Mutating a nanobody against a HicA family toxin

The target was a type II toxin-antitoxin system HicA family toxin from unclassified Cyanobacteriota.

Target sequence, possibly one domain of the protein: MPNLKRSKLLGWLGRQPDVWVEHKGGKHPDLVHVGHGADERRMVLPSHNRSDAYPIGIIQELAQLLGIEDWHKLPEFVRNKVVLHAVG

Starting nanobody, numbered sequentially along the chain: QVQLQESGGGLVQAGGSLRLSCAASGSIENVYDEGWYRQAPGKLRELVAAIASGGGTNYADSVKGRFTISRDNAKNTVYLQMNSLKAEDTAVYYCNAGLLRGTLIQNYWGQGTQVTVSS

Folding the sequences together gives this model.
Amino acid sequence: MPNLKRSKLLGWLGRQPDVWVEHKGGKHPDLVHVGHGADERRMVLPSHNRSDAYPIGIIQELAQLLGIEDWHKLPEFVRNKVVLHAVG
Amino acid sequence: QVQLQESGGGLVQAGGSLRLSCAASGSIENVYDEGWYRQAPGKLRELVAAIASGGGTNYADSVKGRFTISRDNAKNTVYLQMNSLKAEDTAVYYCNAGLLRGTLIQNYWGQGTQVTVSS
């Protein structure tokens, strides 16, 4: 399972073009928003996950949302602070 | 497939009121939230108001105290009551429904309704 800490992922997401994270507050999980207007997509992201790892399924769906063809690269992109191309 | 149809837009004087309606049709399962967004010329589409399936509401700071979102579950219709309208509220207003599929939320949008606030 890829080692991808929540704090690093959230920080990295906030630096990507056309990506932002909506904090719902309370017990509600955060939402990841990608894109604008009619092409905007959203994903529920666990808000209380332990800092040691996300499940592979979450990483795979997030990679798909971000247009990353090989989900194995997502933890590497986060660690290396890669900035993805802007969506649309 | 979900289809959303807005109505209630138009031209209104500053200080006036409008009520927008968004009627949903088609397969409406696993609704996460519904809401209203707006887009003025040359600006990005922004959230105005949202209502979660559990009833919790969320408003942009610029509209708090003036706009109210509500839902009539029997009619599958979401409303936006807009009071004390200002010129800065002029925009195309879009209805949104987010349907949860696993962790992914699939957005559905209406075609938009123009709201123009004259001074």
């Amino acid at each position: 399972m890829p080692n991808l800490k929540r704090s690093k992922l959230l920080g990295w997401l906030g630096r990507q073009p056309d990506v932002w994270v909506e904090h719902k507050g309370g017990k509600h999980p955060d939402l990841v928003h990608v894109g604008h207007g009619a092409d905007e997509r959203r994903m529920v992201l666990p808000s209380h996950n332990r800092s040691d790892a996300y499940p592979i399924g979450i990483i795979q769906e997030l990679a798909q949302l971000l247009g990353i063809e090989d989900w194995h690269k997502l933890p590497e992109f986060v660690r290396n602070k890669v900035v993805l191309h802007a969506v649309g | 497939q979900v289809q959303l149809q807005e109505s209630g837009g138009g031209l209104v004087q500053a200080g006036g009121s409008l009520r927008l309606s968004c009627a949903a049709s088609g397969s409406i399962e696993n609704v996460y939230d519904e809401g209203w967004y707006r887009q003025a010329p040359g600006k990005l589409r922004e959230l105005v108001a949202a209502i979660a399936s559990g009833g919790g509401t969320n408003y942009a700071d610029s509209v708090k105290g003036r706009f109210t979102i509500s839902r009539d579950n029997a009619k599958n219709t979401v409303y936006l009551q807009m009071n004390s309208l200002k010129a800065e509220d002029t925009a195309v207003y879009y209805c949104n429904a987010g349907l949860l599929r696993g962790t992914l939320i699939q957005n559905y949008w209406g075609q938009g309704t123009q709201v123009t606030v004259s001074s």

All structures and binding effects described here were computed, and it would take experiments to confirm them.

The first mutant, N107Y, was predicted to be strongly deleterious relative to the starting design. In the nanobody's CDR3 loop, N107 had made hydrogen bonds to the backbone of target E40 and to target R42. With tyrosine there, the complex could not be modelled reliably, so no new contacts could be read. A large ring probably could not reproduce the short-range polar bonds of asparagine. The starting design remained the incumbent, the best so far.

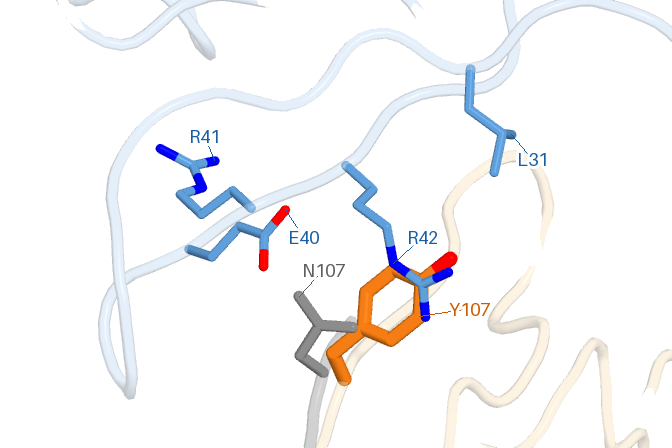
N107Y laid onto the earlier design's pose near target L31, E40, R41 and R42, with the old side chain in gray, the new one in orange and target residues in blue. Throughout, dashed lines are the polar contacts of just the one model drawn; the description keeps to bonds found in a majority of the models.

N96R+N107D, both in CDR3, was predicted to be strongly beneficial. Nanobody N96 had only grazed target R42, whereas R96 formed a salt bridge with target E40 and lay against R42, despite their like charges. At position 107, aspartate traded the hydrogen bonds of asparagine for a salt bridge with R42, a residue already paired with D33 of the nanobody's CDR1.

Other contacts shifted too. Nanobody T103 gained packing against target V44, and L104 against E61 and L65 of the target's helix, while framework L44 lost target H36 and I105 lost target L31. Matching both of the neighboring target charges, E40 and R42, was a plausible source of the gain, although the credit could not be divided between the mutations. This mutant became the incumbent.

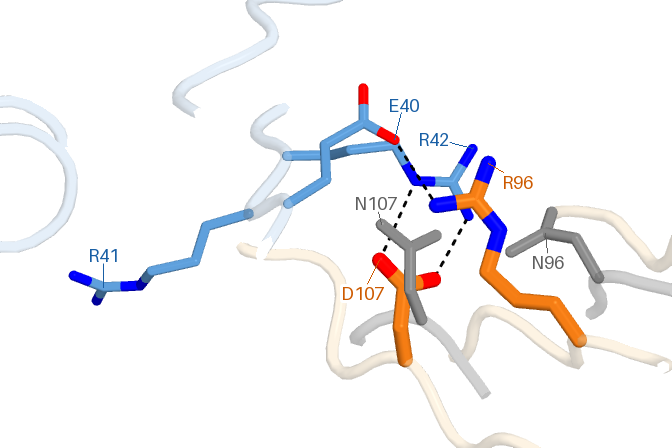
N96R and N107D with target E40, R41 and R42.

T103N was predicted to be beneficial. Threonine at this CDR3 position had rested against M43 and V44 on a target strand, made a backbone-to-backbone hydrogen bond with V44, and bonded to target E61 through both backbone and side chain. Asparagine kept all of this and added packing against target P46 and E61. Next door, nanobody L104 also reached target Q64. The longer, unbranched side chain seemed to fill the space between strand and helix more fully. T103N was carried forward, so the incumbent now held N96R+T103N+N107D.

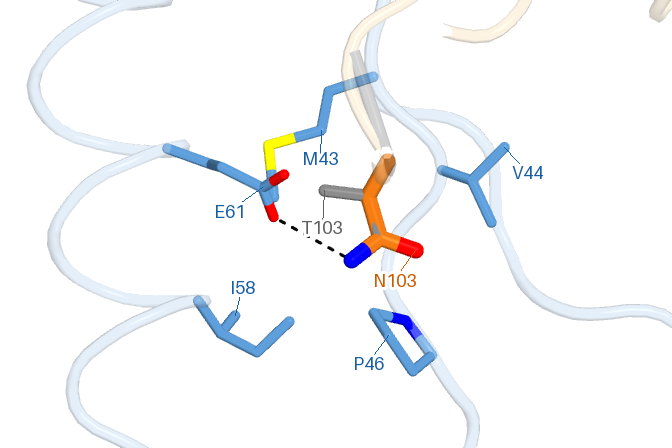
T103N with target M43, V44, P46, I58 and E61.

For N103D, the predicted effect was strongly deleterious. Aspartate is nearly the same shape as asparagine, but it replaces an amide that can donate hydrogen bonds with a negative charge. Nanobody N103 had been bonded to target E61, so the likely problem was repulsion between two carboxylates. No dependable model of the complex emerged to check this, and N103 was retained.

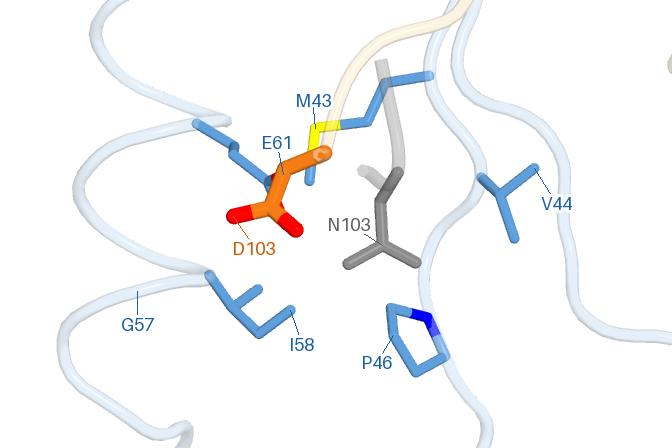
N103D laid onto the earlier design's pose, with target M43, V44, P46, G57, I58 and E61.

Y32A, in CDR1, was predicted to be deleterious. The tyrosine ring had covered L31 and V44, hydrophobic residues on the target's strands, and alanine made no consistent contact with the target. The salt bridge from nanobody R96 to target E40 also disappeared. A methyl group was apparently too small to cover this patch, and the ring may also have helped hold the rest of the interface in position. The incumbent kept Y32.

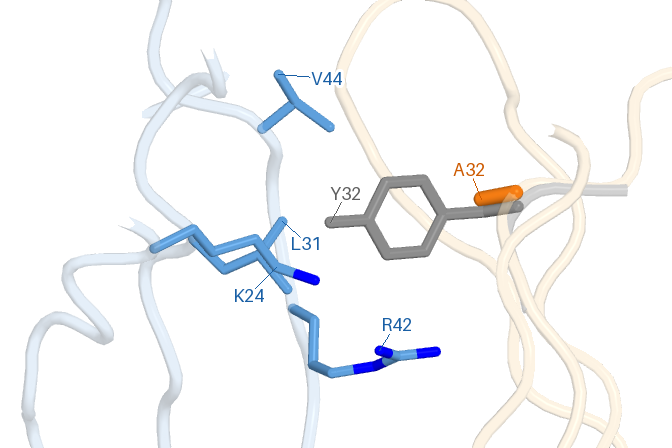
Y32A with target K24, L31, R42 and V44.

N103K came out as neutral in the prediction. Lysine preserved the packing against target M43, V44, P46 and E61 and the backbone hydrogen bonds to V44 and E61. It lost the side-chain hydrogen bond to E61, and no salt bridge appeared in its place. That bond therefore looked dispensable: what asparagine and lysine shared was their packing, their backbone bonds and the absence of a negative charge. With no clear gain, the incumbent was unchanged.

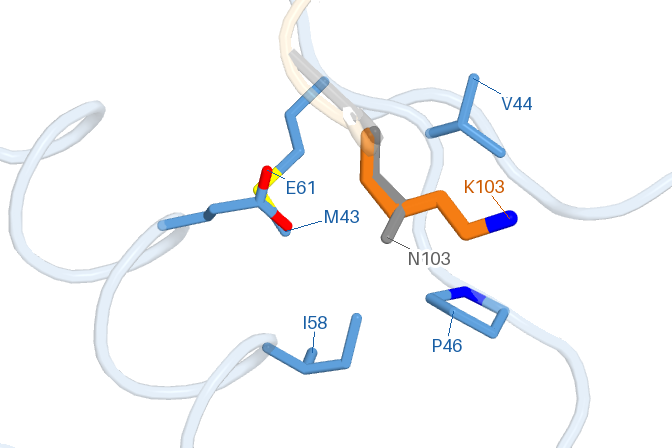
N103K with target M43, V44, P46, I58 and E61.

The double mutant Y32F+L104S was predicted to be strongly deleterious. Phenylalanine at nanobody position 32 still covered target L31 and V44, as tyrosine had. The change at CDR3 position 104 was greater. Leucine had nestled against target M43, E61, Q64 and L65, and serine gave up that packing for backbone and side-chain hydrogen bonds to E61. Nanobody N103 also picked up target I58. The contacts pointed to the loss of leucine's nonpolar surface as the likelier cause, though the mutations were not tested separately. Neither was kept.

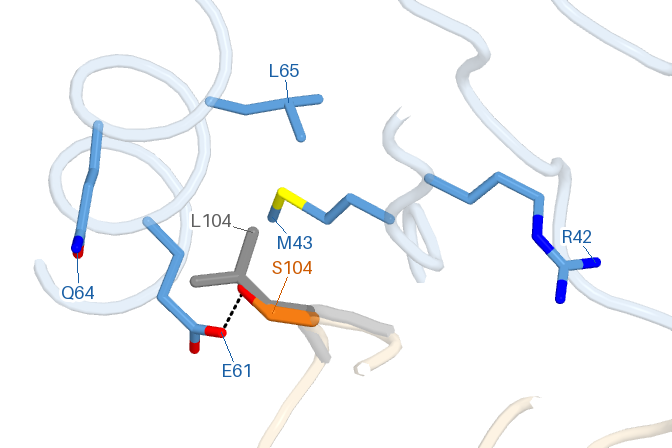
L104S with target R42, M43, E61, Q64 and L65.

L104D on its own was predicted to be strongly deleterious, and its binding mode could not be resolved. The mutation removed the leucine that had spanned target M43 and the helix residues E61, Q64 and L65. It also introduced a negative charge next to E61, on a partly hydrophobic surface. This showed that a change at position 104 alone could undo the modelled complex, but did not distinguish lost packing from repulsion. L104 stayed.

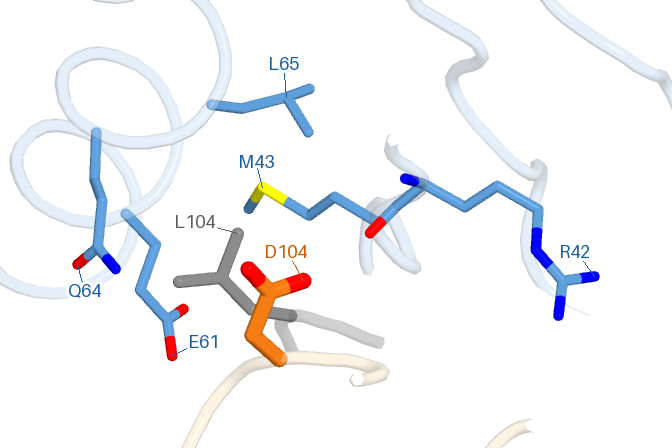
L104D laid onto the earlier design's pose, with target R42, M43, E61, Q64 and L65.

Reversing a charge with R96E was predicted to be strongly deleterious. In the incumbent, nanobody R96 paired with target E40 but also sat close to the positive target R42, so an acid might have seemed a reasonable alternative. The mutant, however, gave no trustworthy placement on the target. Glutamate would forfeit the salt bridge and bring another negative charge near E40 and the nanobody's own D33 and D107, which probably outweighed any attraction to R42. R96 was retained.

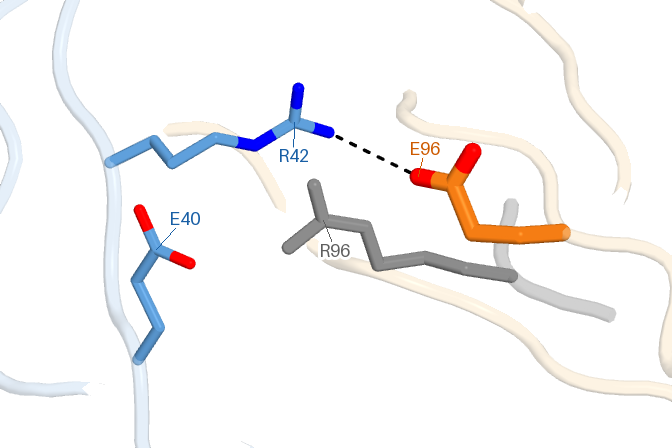
R96E with target E40 and R42.

I105N, in CDR3, was predicted to be strongly deleterious. Isoleucine had lain against target R42 while the backbones of the two residues formed a hydrogen bond. Asparagine could in principle make the same backbone bond, yet the mutant's position on the target was uncertain. A hydrophobic, beta-branched residue favors an extended backbone and can shield such a bond from water, which may be why isoleucine suited this strand. The mutation was not adopted.

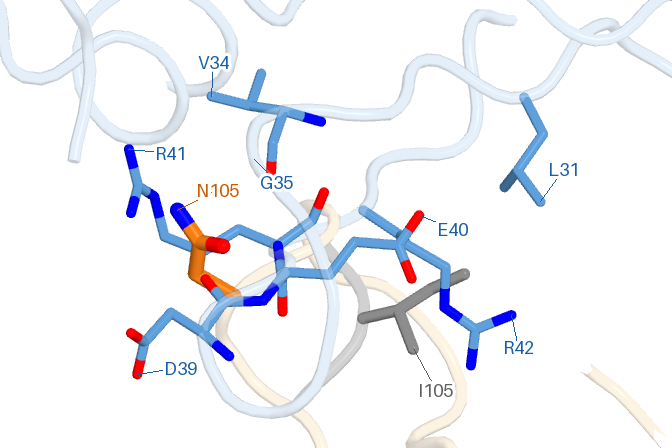
I105N laid onto the earlier design's pose, with target L31, V34, G35, D39, E40, R41 and R42.

For R101S+L104A, both in CDR3, the prediction was strongly deleterious, with no reliable complex to inspect. Nanobody R101 had only brushed target E61, whereas L104 had made broad contact with M43 and the helix. Alanine is nonpolar but much shorter than leucine, so lost bulk was a plausible explanation. Removing a positive charge near E61 could also have contributed. The incumbent stood.

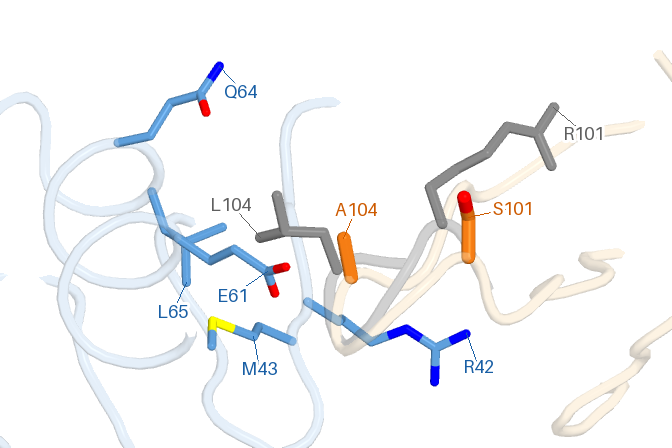
R101S and L104A with target R42, M43, E61, Q64 and L65.

L100N was predicted to be neutral. Leucine at this CDR3 position made only glancing contact with target V44, and asparagine did the same. The side chain appeared to lie at the edge of the interface, where exchanging a hydrophobic group for a polar one cost little and gained little. L100 remained in the incumbent.

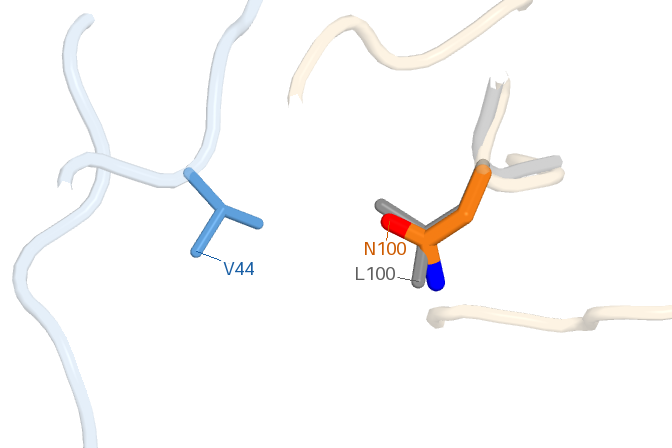
L100N with target V44.

L104K+D107E was predicted to be strongly deleterious. Lysine replaced the leucine that had contacted target M43, E61, Q64 and L65, and glutamate lengthened the acid that had paired with target R42. Both looked compatible with the nearby target charges, yet no convincing complex was obtained. Lysine may have been a poor match for M43 and L65, or glutamate too long for the salt bridge, and the result could not separate these possibilities. Both mutations were dropped.

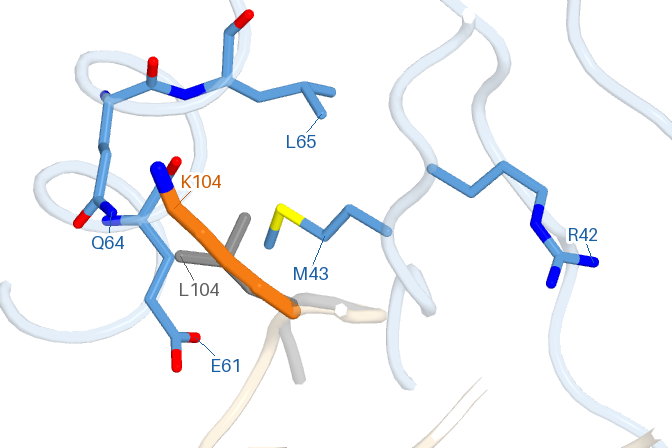
L104K laid onto the earlier design's pose, with target R42, M43, E61, Q64 and L65.

G98K, in CDR3, was predicted to be strongly deleterious, and the nanobody could not be placed with confidence. Glycine had made only marginal contact with target R42, so lost contacts did not explain the result. Lysine would add bulk and positive charge beside that arginine, and might also disturb a loop shape that depended on glycine. A residue with little contact was thus not necessarily free to change. G98 was kept.

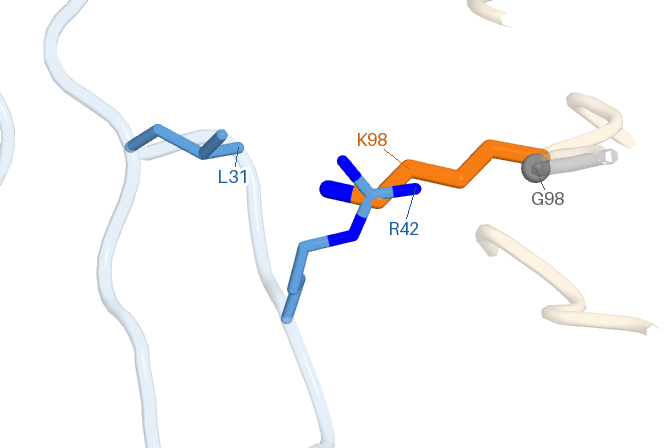
G98K laid onto the earlier design's pose, with target L31 and R42.

The predicted effect of R101G+L104P was strongly deleterious. The mutations removed the light touch of nanobody R101 on target E61 and the packing of L104 against M43 and the helix, and left no well-defined binding mode. Glycine loosens a backbone, while proline restricts it and lacks an amide hydrogen. Either could have distorted the stretch in which nanobody N103 and I105 bonded to the target strand. The incumbent was unchanged.

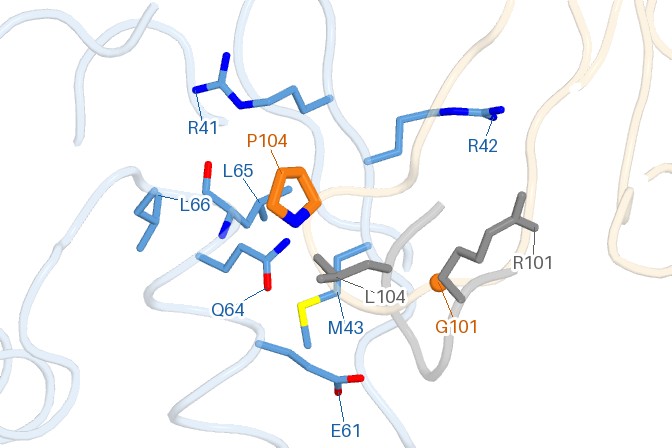
R101G and L104P laid onto the earlier design's pose, with target R41, R42, M43, E61, Q64, L65 and L66.

R96D+L104T was predicted to be strongly deleterious. Nanobody D96 formed a salt bridge with target R42 in place of arginine's bridge to E40. T104 made a backbone hydrogen bond to target E61 but lacked leucine's packing. Elsewhere, nanobody N103 no longer lay against target V44, and framework W109 lost target A38. The new salt bridge evidently did not make up for these losses, although blame could not be assigned to either mutation. Neither was carried forward.

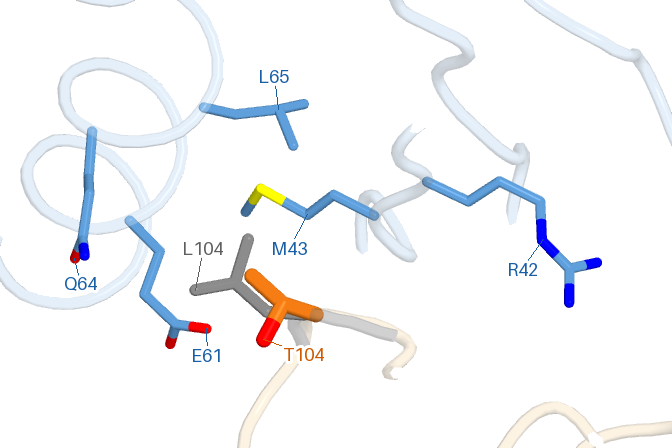
L104T with target R42, M43, E61, Q64 and L65.

Changing adjacent residues with L104Y+I105T was predicted to be strongly deleterious, and the modelled complex was too uncertain to interpret. Tyrosine may have been too large for leucine's site between target M43 and L65. Threonine kept the beta branch of isoleucine but offered less nonpolar surface to target R42. Either change might have been enough, and the incumbent kept both aliphatic residues.

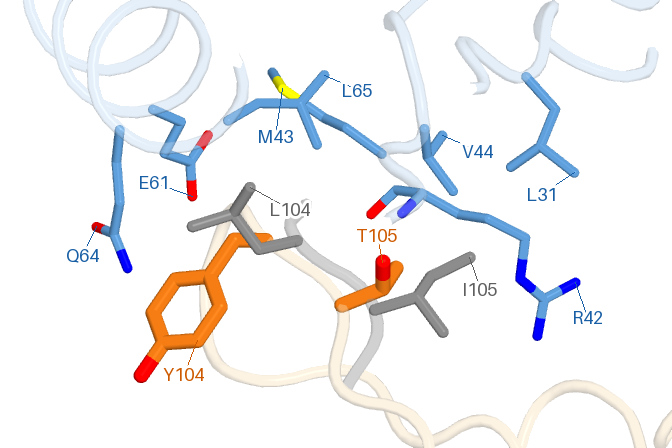
L104Y and I105T laid onto the earlier design's pose, with target L31, R42, M43, V44, E61, Q64 and L65.

L100F+N103V was predicted to be strongly deleterious. Nanobody F100 made fuller contact with target V44 than leucine had. V103 lay against target M43, I58 and E61 and kept the backbone bond to V44, but lost the packing against V44 and P46 and the hydrogen bonds to E61. Nanobody L104 also lost target Q64. Valine, branched like the original threonine, may have fitted less well than asparagine or lysine, though a cost from F100 could not be excluded. The mutant was set aside.

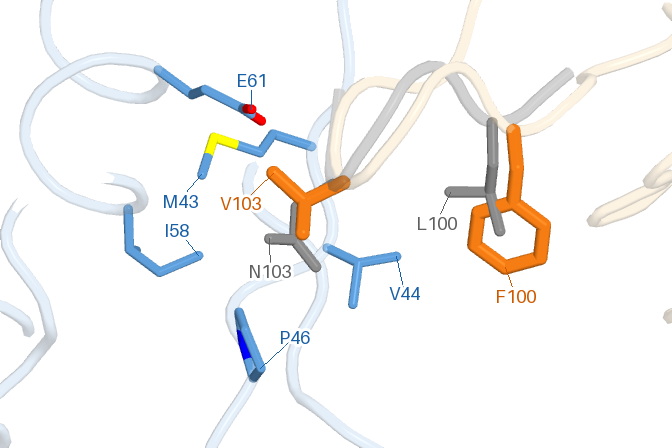
L100F and N103V with target M43, V44, P46, I58 and E61.

L100Q was predicted to be neutral. Like leucine and asparagine before it, glutamine only skimmed target V44. This supported the view that nanobody position 100 was peripheral and could accept a polar amide. The incumbent was retained.

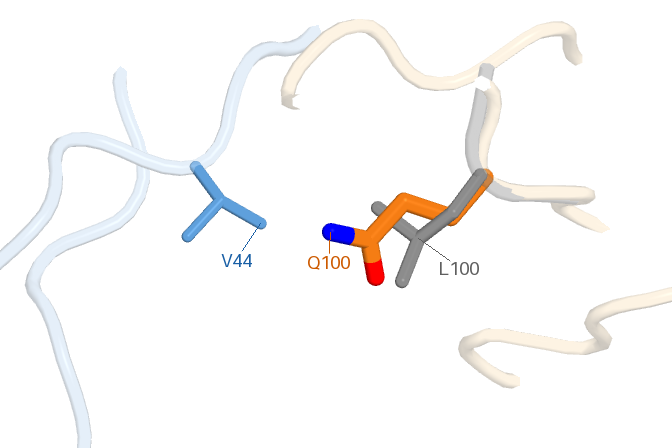
L100Q with target V44.

The best design overall was N96R+T103N+N107D, which had a confidently modelled interface and was predicted to be a large improvement on the starting nanobody.

Final sequence: QVQLQESGGGLVQAGGSLRLSCAASGSIENVYDEGWYRQAPGKLRELVAAIASGGGTNYADSVKGRFTISRDNAKNTVYLQMNSLKAEDTAVYYCRAGLLRGNLIQDYWGQGTQVTVSS

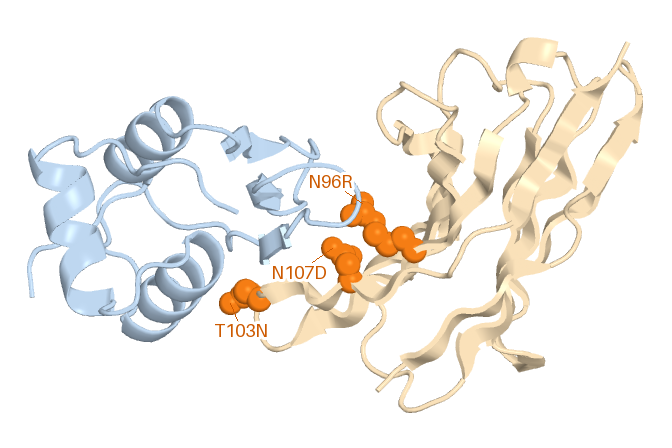
The whole final complex, with the target in pale blue, the nanobody in pale orange and the side chains that differ from the start as orange spheres.

Taken together, the predictions favored a binder that laid CDR3 along the target strand from R42 to V44, with backbone hydrogen bonds from nanobody positions 103 and 105. Position 103 did best with asparagine or lysine, which both reached target P46 and E61. Leucine was favored at 104, against target M43 and the helix, and isoleucine at 105, against R42. An aromatic ring at nanobody position 32 covered target L31 and V44, and framework W109 rested on target A38. The preferred charges were arginine at 96 for target E40, and aspartates at 33 and 107 for target R42.

The predictions argued against acids at nanobody positions 96, 103 and 104, tyrosine at 107, lysine in place of G98, alanine at 32 and polar residues at 105. Every mutant that replaced L104 fared much worse, although most carried a second mutation. Position 100 tolerated asparagine and glutamine, with no predicted gain in binding.